Minibinder variants against cyclic pyranopterin monophosphate synthase

The target was cyclic pyranopterin monophosphate synthase, an enzyme of molybdenum cofactor biosynthesis. The site was a helix with an exposed hydrophobic face, bordered by a polar loop and the edge of a beta strand.

Target sequence: MSKLSHFNNKGEAHMVDVGAKAITHRRAVTGGEISMHAETLALIVQGTHKKGDVLGIARVAGIMAAKQTANLVPLCHPLALTHVDLELDVNEPENKVMCRCTVETDGKTGVEMEALAATQVALLTIYDMCKAVDRGMIMGNVRLLEKEGGKTGYWSSEA

Starting binder, a three-helix design of 65 residues: SGRRARQIEIDRRFNNALGSPEGERLFEALYRRLQAAGGGEKEAVMQEFMPRFYALAERLYRESQ

Predicted structure:
């Protein structure tokens, strides 16, 4: 594991590896979903953009997780994220909420972990807010969909 | 997918506000409040802040037209 690529032999690795890597543009897209009973999804839809807005709070929580990861992960983010876009899409036929998160930065490492964290925390927030009425919700299919930048350039799960 | 993209287009306006400099300041304020809050207080902190995020989204959208 190359965790040490972000971390020297002491707490000084709280900052980036000085002079070892160039700052480049980095982008990652992640996705995931949470499935539930139709009744639970109906409650979520009824609350959208209103009091009790599960999706609104989940977006804030997910974006905050991305920003906190970048600010609190001392190994890889000397700069703030330049872009965080978290989309939550209701899929009524399949009784799911779908999450897609895009994160961008100018930095020395990719932002896959920030995008994954954002997606997961958004889904976790939906679970937490709705668990009293639907303990059986399933979070799943959380994965990297695309990445761009760094040594390897572009990668896509479709290709 | 086009229907999905349209359904979340309003959400994109919210995301844009959250990424703005004013959004960053709101996040910093929210973070401080959540760190100081006990577990039972965090929902109230979120309820206080959500209207601020929505108001910011509305204003930035109007300004961008």
């Amino acid at each position: 594991m190359s965790k040490l690529s972000h971390f020297n032999n002491k707490g000084e690795a709280h900052m980036v590896d000085v002079g070892a890597k160039a700052i480049t543009h980095r982008r990652a897209v992640t996705g995931g979903e949470i499935s539930m009973h139709a009744e639970t999804l109906a409650l979520i839809v009824q609350g959208t953009h209103k009091k009790g807005d599960v999706l609104g709070i989940a977006r804030v929580a997910g974006i905050m997780a991305a920003k906190q990861t970048a600010n609190l992960v001392p190994l890889c983010h000397p700069l703030a994220l330049t872009h965080v876009d978290l989309e939550l899409d209701v899929n009524e036929p399949e009784n799911k909420v779908m999450c897609r998160c895009t994160v961008e930065t100018d930095g020395k490492t990719g932002v896959e972990m920030e995008a994954l964290a954002a997606t997961q925390v958004a889904l976790l927030t939906i679970y937490d807010m709705c668990k009293a009425v639907d303990r059986g919700m399933i979070m799943g299919n959380v994965r990297l969909l695309e990445k761009e930048g760094g040594k390897t350039g572009y990668w896509s799960s479709e290709a | 997918s086009g229907r999905r993209a349209r359904q979340i287009e309003i959400d994109r306006r919210f995301n844009n506000a959250l990424g703005s400099p004013e959004g960053e300041r709101l996040f910093e304020a929210l973070y401080r409040r959540l760190q100081a809050a006990g577990g039972g207080e965090k929902e109230a902190v979120m309820q206080e802040f959500m209207p601020r995020f929505y108001a910011l989204a509305e204003r930035l959208y109007r300004e961008s037209q």

In the starting model, all three binder helices contributed hydrophobic side chains to cover the target's Ile57, Val60, Ile63 and Met64. All structures and outcomes here were computed, and none was confirmed by experiment.

1. Versus the starting design, D11A with F27Y was predicted to bind worse. Binder Asp11 had formed a salt bridge with target Arg59, while binder Phe27 had rested on the target's Val60, Ile63, Met64 and Lys67. The variant could not be placed reliably. Either the lost charge or a new hydroxyl beside hydrophobic residues could have been responsible.

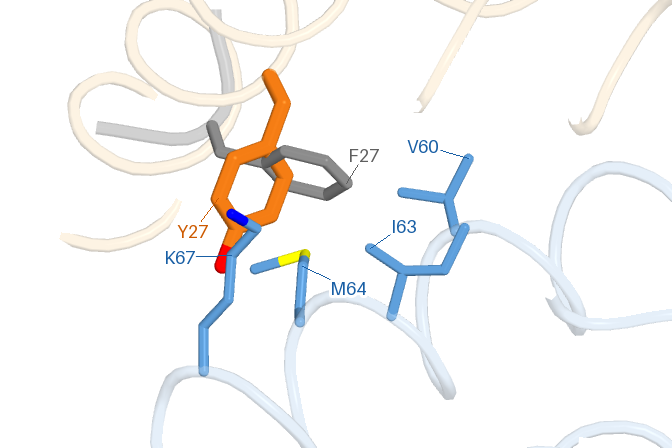
F27Y beside target Val60, Ile63, Met64 and Lys67, with the old side chain gray, the new one orange and target residues blue. Only one of the repeated predictions is pictured each time, with dashes for its possible hydrogen bonds; the text follows the consensus of the predictions, so the two can differ.

2. With L18D and L30K in the binder, its engagement with the target was expected to be impaired. The leucines had covered target Ile63 and Met64, respectively. No dependable pose emerged, plausibly because burying charges against nonpolar side chains is costly.

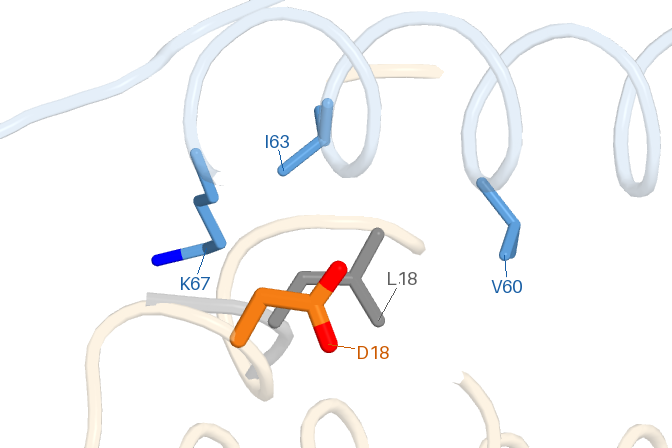
L18D, laid onto the earlier design's pose, near target Val60, Ile63 and Lys67.

3. Once N15V was in the sequence, predicted affinity was lower. Asn15, on the binder's first helix, had hydrogen-bonded to target Asp85 and the backbone of target Leu86. Valine's side chain cannot make those bonds and perhaps offered too little packing in return, though its placement was uncertain.

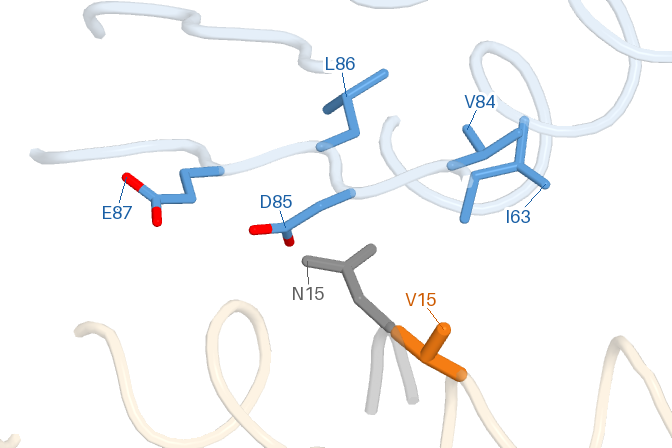
N15V beside target Val84, Asp85, Leu86 and Glu87.

4. The G19N variant was expected to bind more tightly than the starting design. Binder Gly19 had made no steady contact, whereas asparagine lay against target His83 and hydrogen-bonded to the backbone of target Val84. This probably anchored the first helix to the strand edge, where backbone groups are available for pairing. G19N was carried forward.

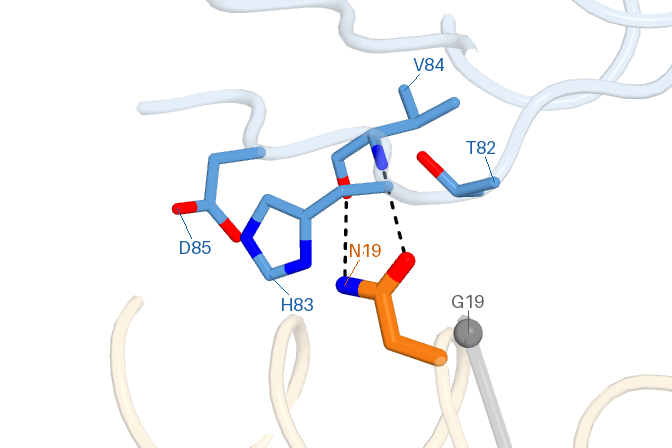
G19N beside target Thr82, His83, Val84 and Asp85.

5. The prediction for N19Y was much worse binding than the best design so far. The swap removed the amide that had met target His83 and Val84, and the model gave no trustworthy arrangement. The aromatic ring may have been too bulky so close to the strand.

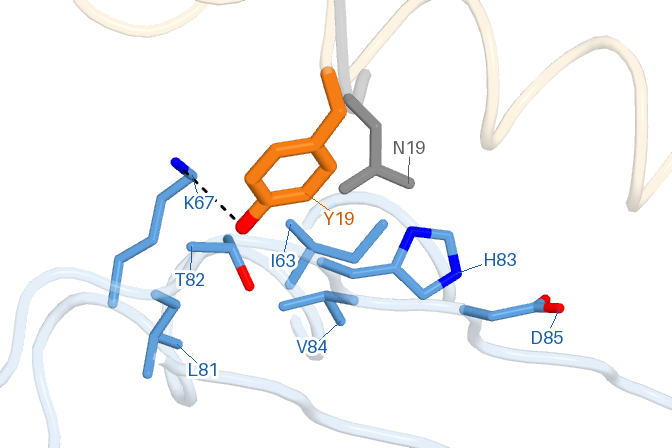
N19Y near target Leu81, Thr82, His83 and Val84.

6. Together, M46I and Y54S strongly disfavored modelled binding. On the binder's third helix, Met46 had touched target Ile57, and Tyr54 had hydrogen-bonded to target Asp53. The shorter replacements may have fallen short of these partners, but the pose was unreliable and their effects could not be separated.

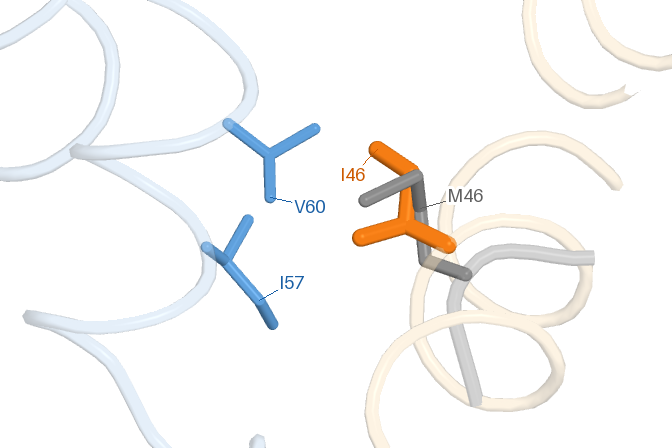
M46I beside target Ile57 and Val60.

7. Versus the best design so far, Y54F was predicted to bind worse. Without its hydroxyl, the ring lost the hydrogen bond to target Asp53 and only grazed that residue. A new contact between binder Gln47 and target Lys51 apparently did not compensate.

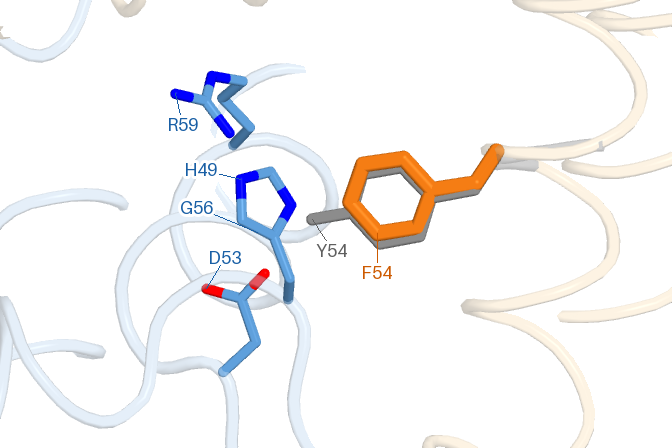
Y54F among target His49, Asp53, Gly56 and Arg59.

8. When the binder took on F27L, its computed engagement was greatly enhanced. Phe27, on the binder's second helix, had spanned target Ile63, Met64 and Lys67. Leucine touched only Met64, and binder Leu34 lost its packing on that same residue. These losses did not explain the gain, though leucine may have fitted with less strain. F27L was kept alongside G19N.

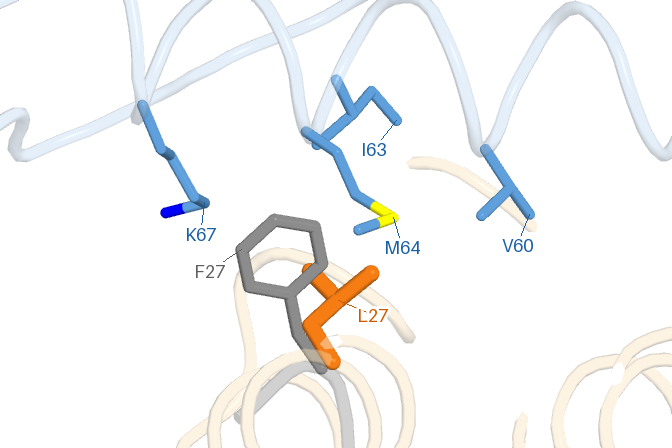
F27L beside target Val60, Ile63, Met64 and Lys67.

9. With M46Q in the sequence, predicted affinity was much lower. Glutamine still lay against target Ile57, as methionine had, and binder Leu18 gained contact with target Val60. The likely cost was chemical: a polar amide sat on a side chain that offered no hydrogen bond.

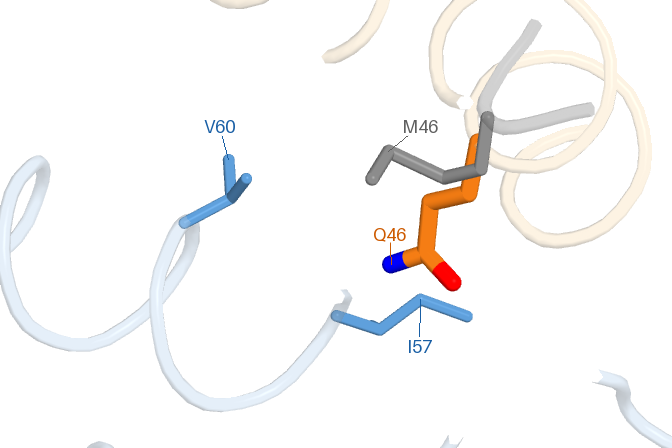
M46Q beside target Ile57 and Val60.

10. The variant with R3Y and F53Q was expected to bind far more weakly. Binder position 3 traded a salt bridge with target Glu92 for packing on target Val45. Binder Gln53 scarcely reached target Val60, which phenylalanine had covered. Either loss could have mattered, despite a new contact between binder Phe14 and target Gly56.

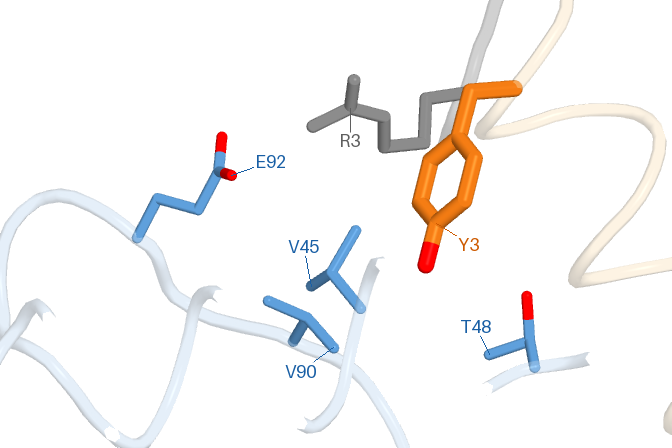
R3Y near target Val45, Thr48, Val90 and Glu92.

11. For Y31R, the prediction was essentially no change. Arginine kept tyrosine's contact with target Met64 but lost that with target Gln68. Elsewhere, binder Gln47 hydrogen-bonded to the backbone of target Lys51 and binder Tyr54 met target His49, possibly balancing the loss. The swap was not kept.

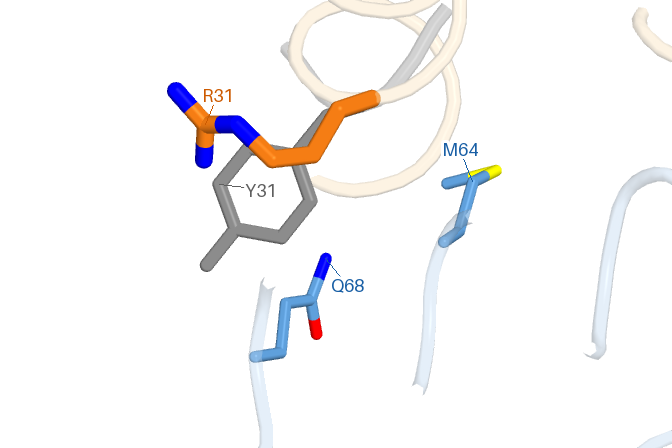
Y31R beside target Met64 and Gln68.

12. L27V strongly disfavored predicted binding. Leucine had rested on target Met64, which valine hardly reached. Taken with the phenylalanine comparison, this suggested a narrow size preference at binder position 27, with leucine between the extremes.

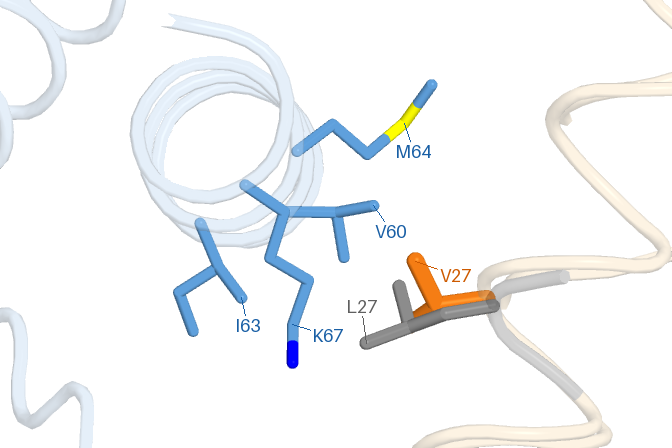
L27V beside target Val60, Ile63, Met64 and Lys67.

13. Versus the best design so far, I8K with N15I was predicted to bind better. Binder Ile15 gave up asparagine's backbone hydrogen bond to target Leu86 but packed against target Arg59 as well as Asp85. Binder position 8, previously without a steady partner, only brushed target Asp89. Binder Gln7 and Asp11 gained contacts with target His49, while binder Arg3 and Arg4 lost salt bridges to target Glu92 and Asp89. Isoleucine's extra reach over valine may have helped, but the backgrounds differed and neither swap was tested alone. Both were carried forward.

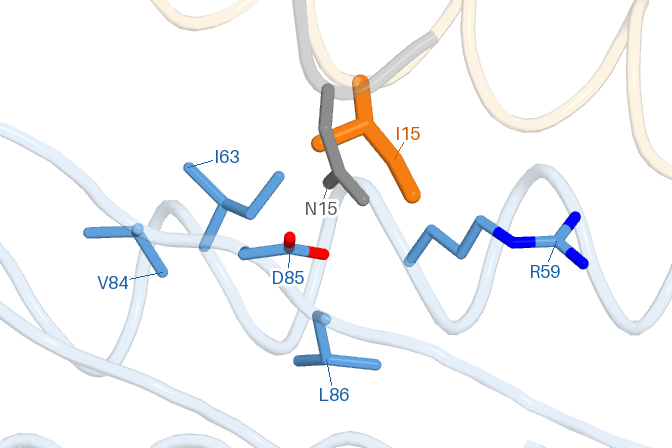
N15I among target Arg59, Ile63, Asp85 and Leu86.

14. When the binder took on N19H, its modelled engagement was badly impaired. Histidine preserved asparagine's contact with target His83 and its backbone hydrogen bond to target Val84, even adding packing there. The contacts did not account for the drop; the larger ring may have fitted awkwardly.

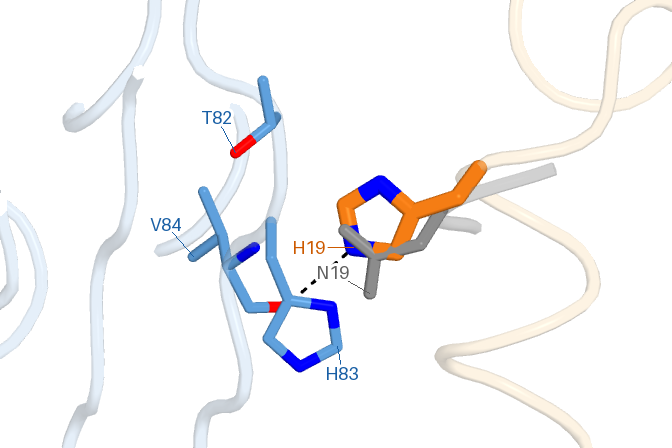
N19H beside target Thr82, His83 and Val84.

15. Once L34W was in place, predicted affinity was much lower. Leucine had only skimmed target Met64, and tryptophan made no lasting target contact. So small an interface change explained little, and the bulky ring may instead have disturbed the binder's own packing.

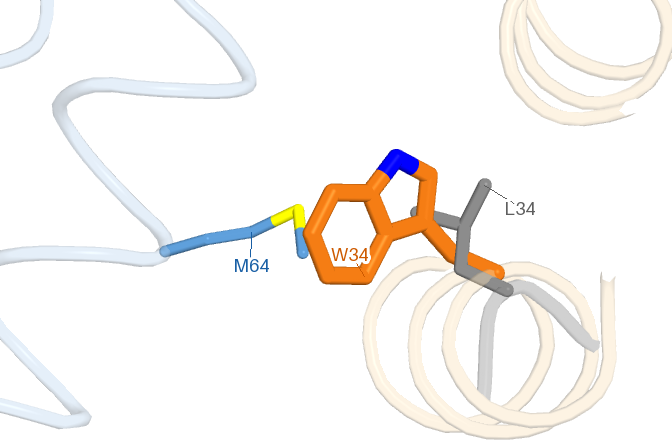
L34W near target Met64.

16. The I10N variant was expected to bind far more weakly. Isoleucine had leaned on target His49, while asparagine found no steady partner. Binder Gln7, Asp11 and Tyr54 also lost their contacts with that histidine, suggesting that one hydrophobic side chain had supported the whole cluster.

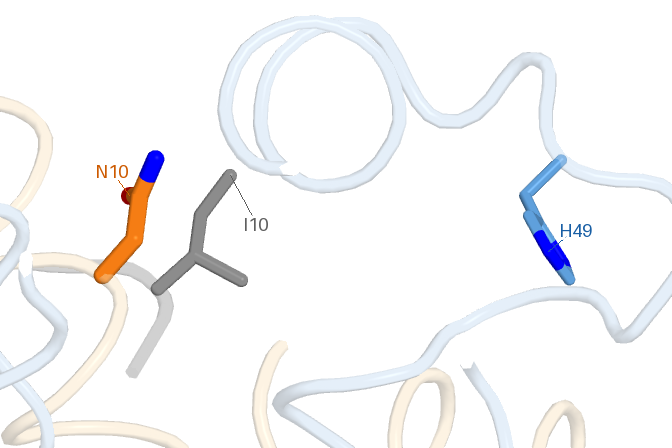
I10N beside target His49.

17. The prediction for I10T with N19Y was much worse binding. The swaps replaced the residues that had held target His49 on one side and target His83 and Val84 on the other, and no reliable complex resulted. N19Y had already fared poorly alone, so threonine's share remained unknown.

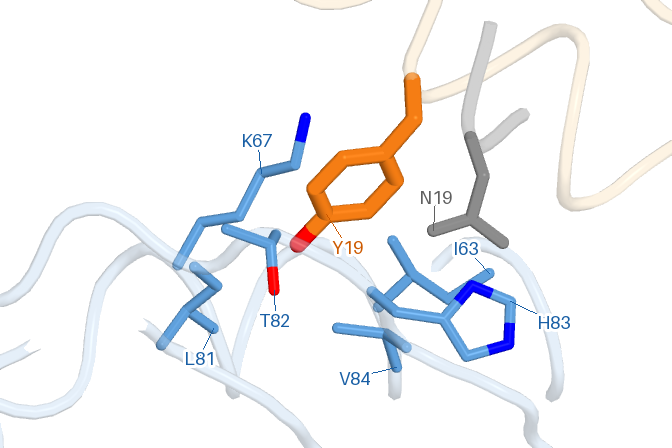
N19Y near target Leu81, Thr82, His83 and Val84.

18. Together, D11N and Y54L strongly disfavored computed binding. Binder Asn11 hydrogen-bonded to target Arg59 but lacked aspartate's salt bridge and its hydrogen bond to target His49. Binder Leu54 lost tyrosine's contacts with target His49 and Asp53. Both swaps plausibly loosened this polar region, although binder Leu27 gained contact with target Lys67.

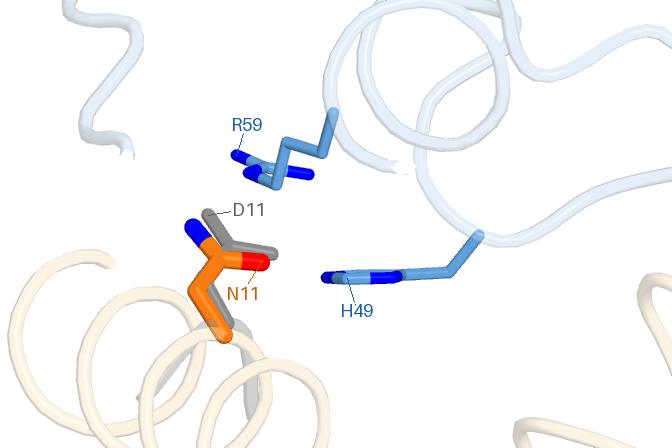
D11N beside target His49 and Arg59.

The best design overall was variant 13, which carried I8K, N15I, G19N and F27L. It was predicted to bind far better than the start, with a confidently modelled interface.

Final sequence: SGRRARQKEIDRRFINALNSPEGERLLEALYRRLQAAGGGEKEAVMQEFMPRFYALAERLYRESQ

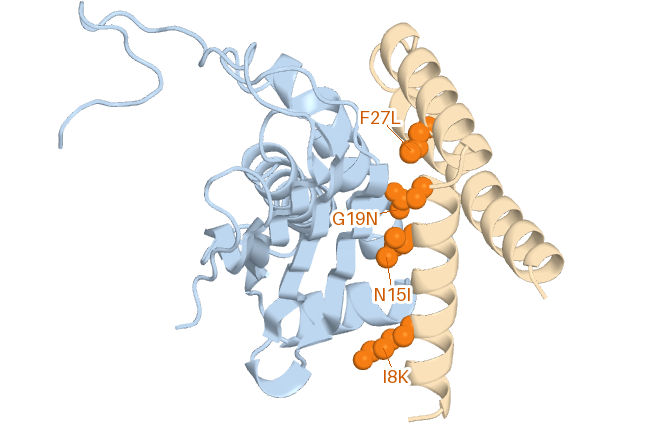
The whole final complex, with the target pale blue, the binder pale orange and side chains that differ from the start as orange spheres.

The predictions favored nonpolar side chains of suitable size over the target helix. Binder Phe14, Leu18, Met46, Met50 and Phe53 covered the target's Ile57, Val60 and Ile63, while binder Leu27, Leu30 and Tyr31 covered target Met64. Leucine was much preferred to phenylalanine or valine at binder position 27, whereas position 31 tolerated arginine.

Around that patch, the predictions favored specific partners. Toward the loop, these were a hydrophobic binder Ile10 on target His49, an acidic binder Asp11 at target Arg59, and the hydroxyl of binder Tyr54 at target Asp53. At the strand, they favored a compact asparagine at binder position 19 for the backbone of target Val84, along with binder Ile15, which was tested only with Lys8. They argued against polar or charged residues over the hydrophobic patch, rings at binder position 19 and tryptophan at position 34.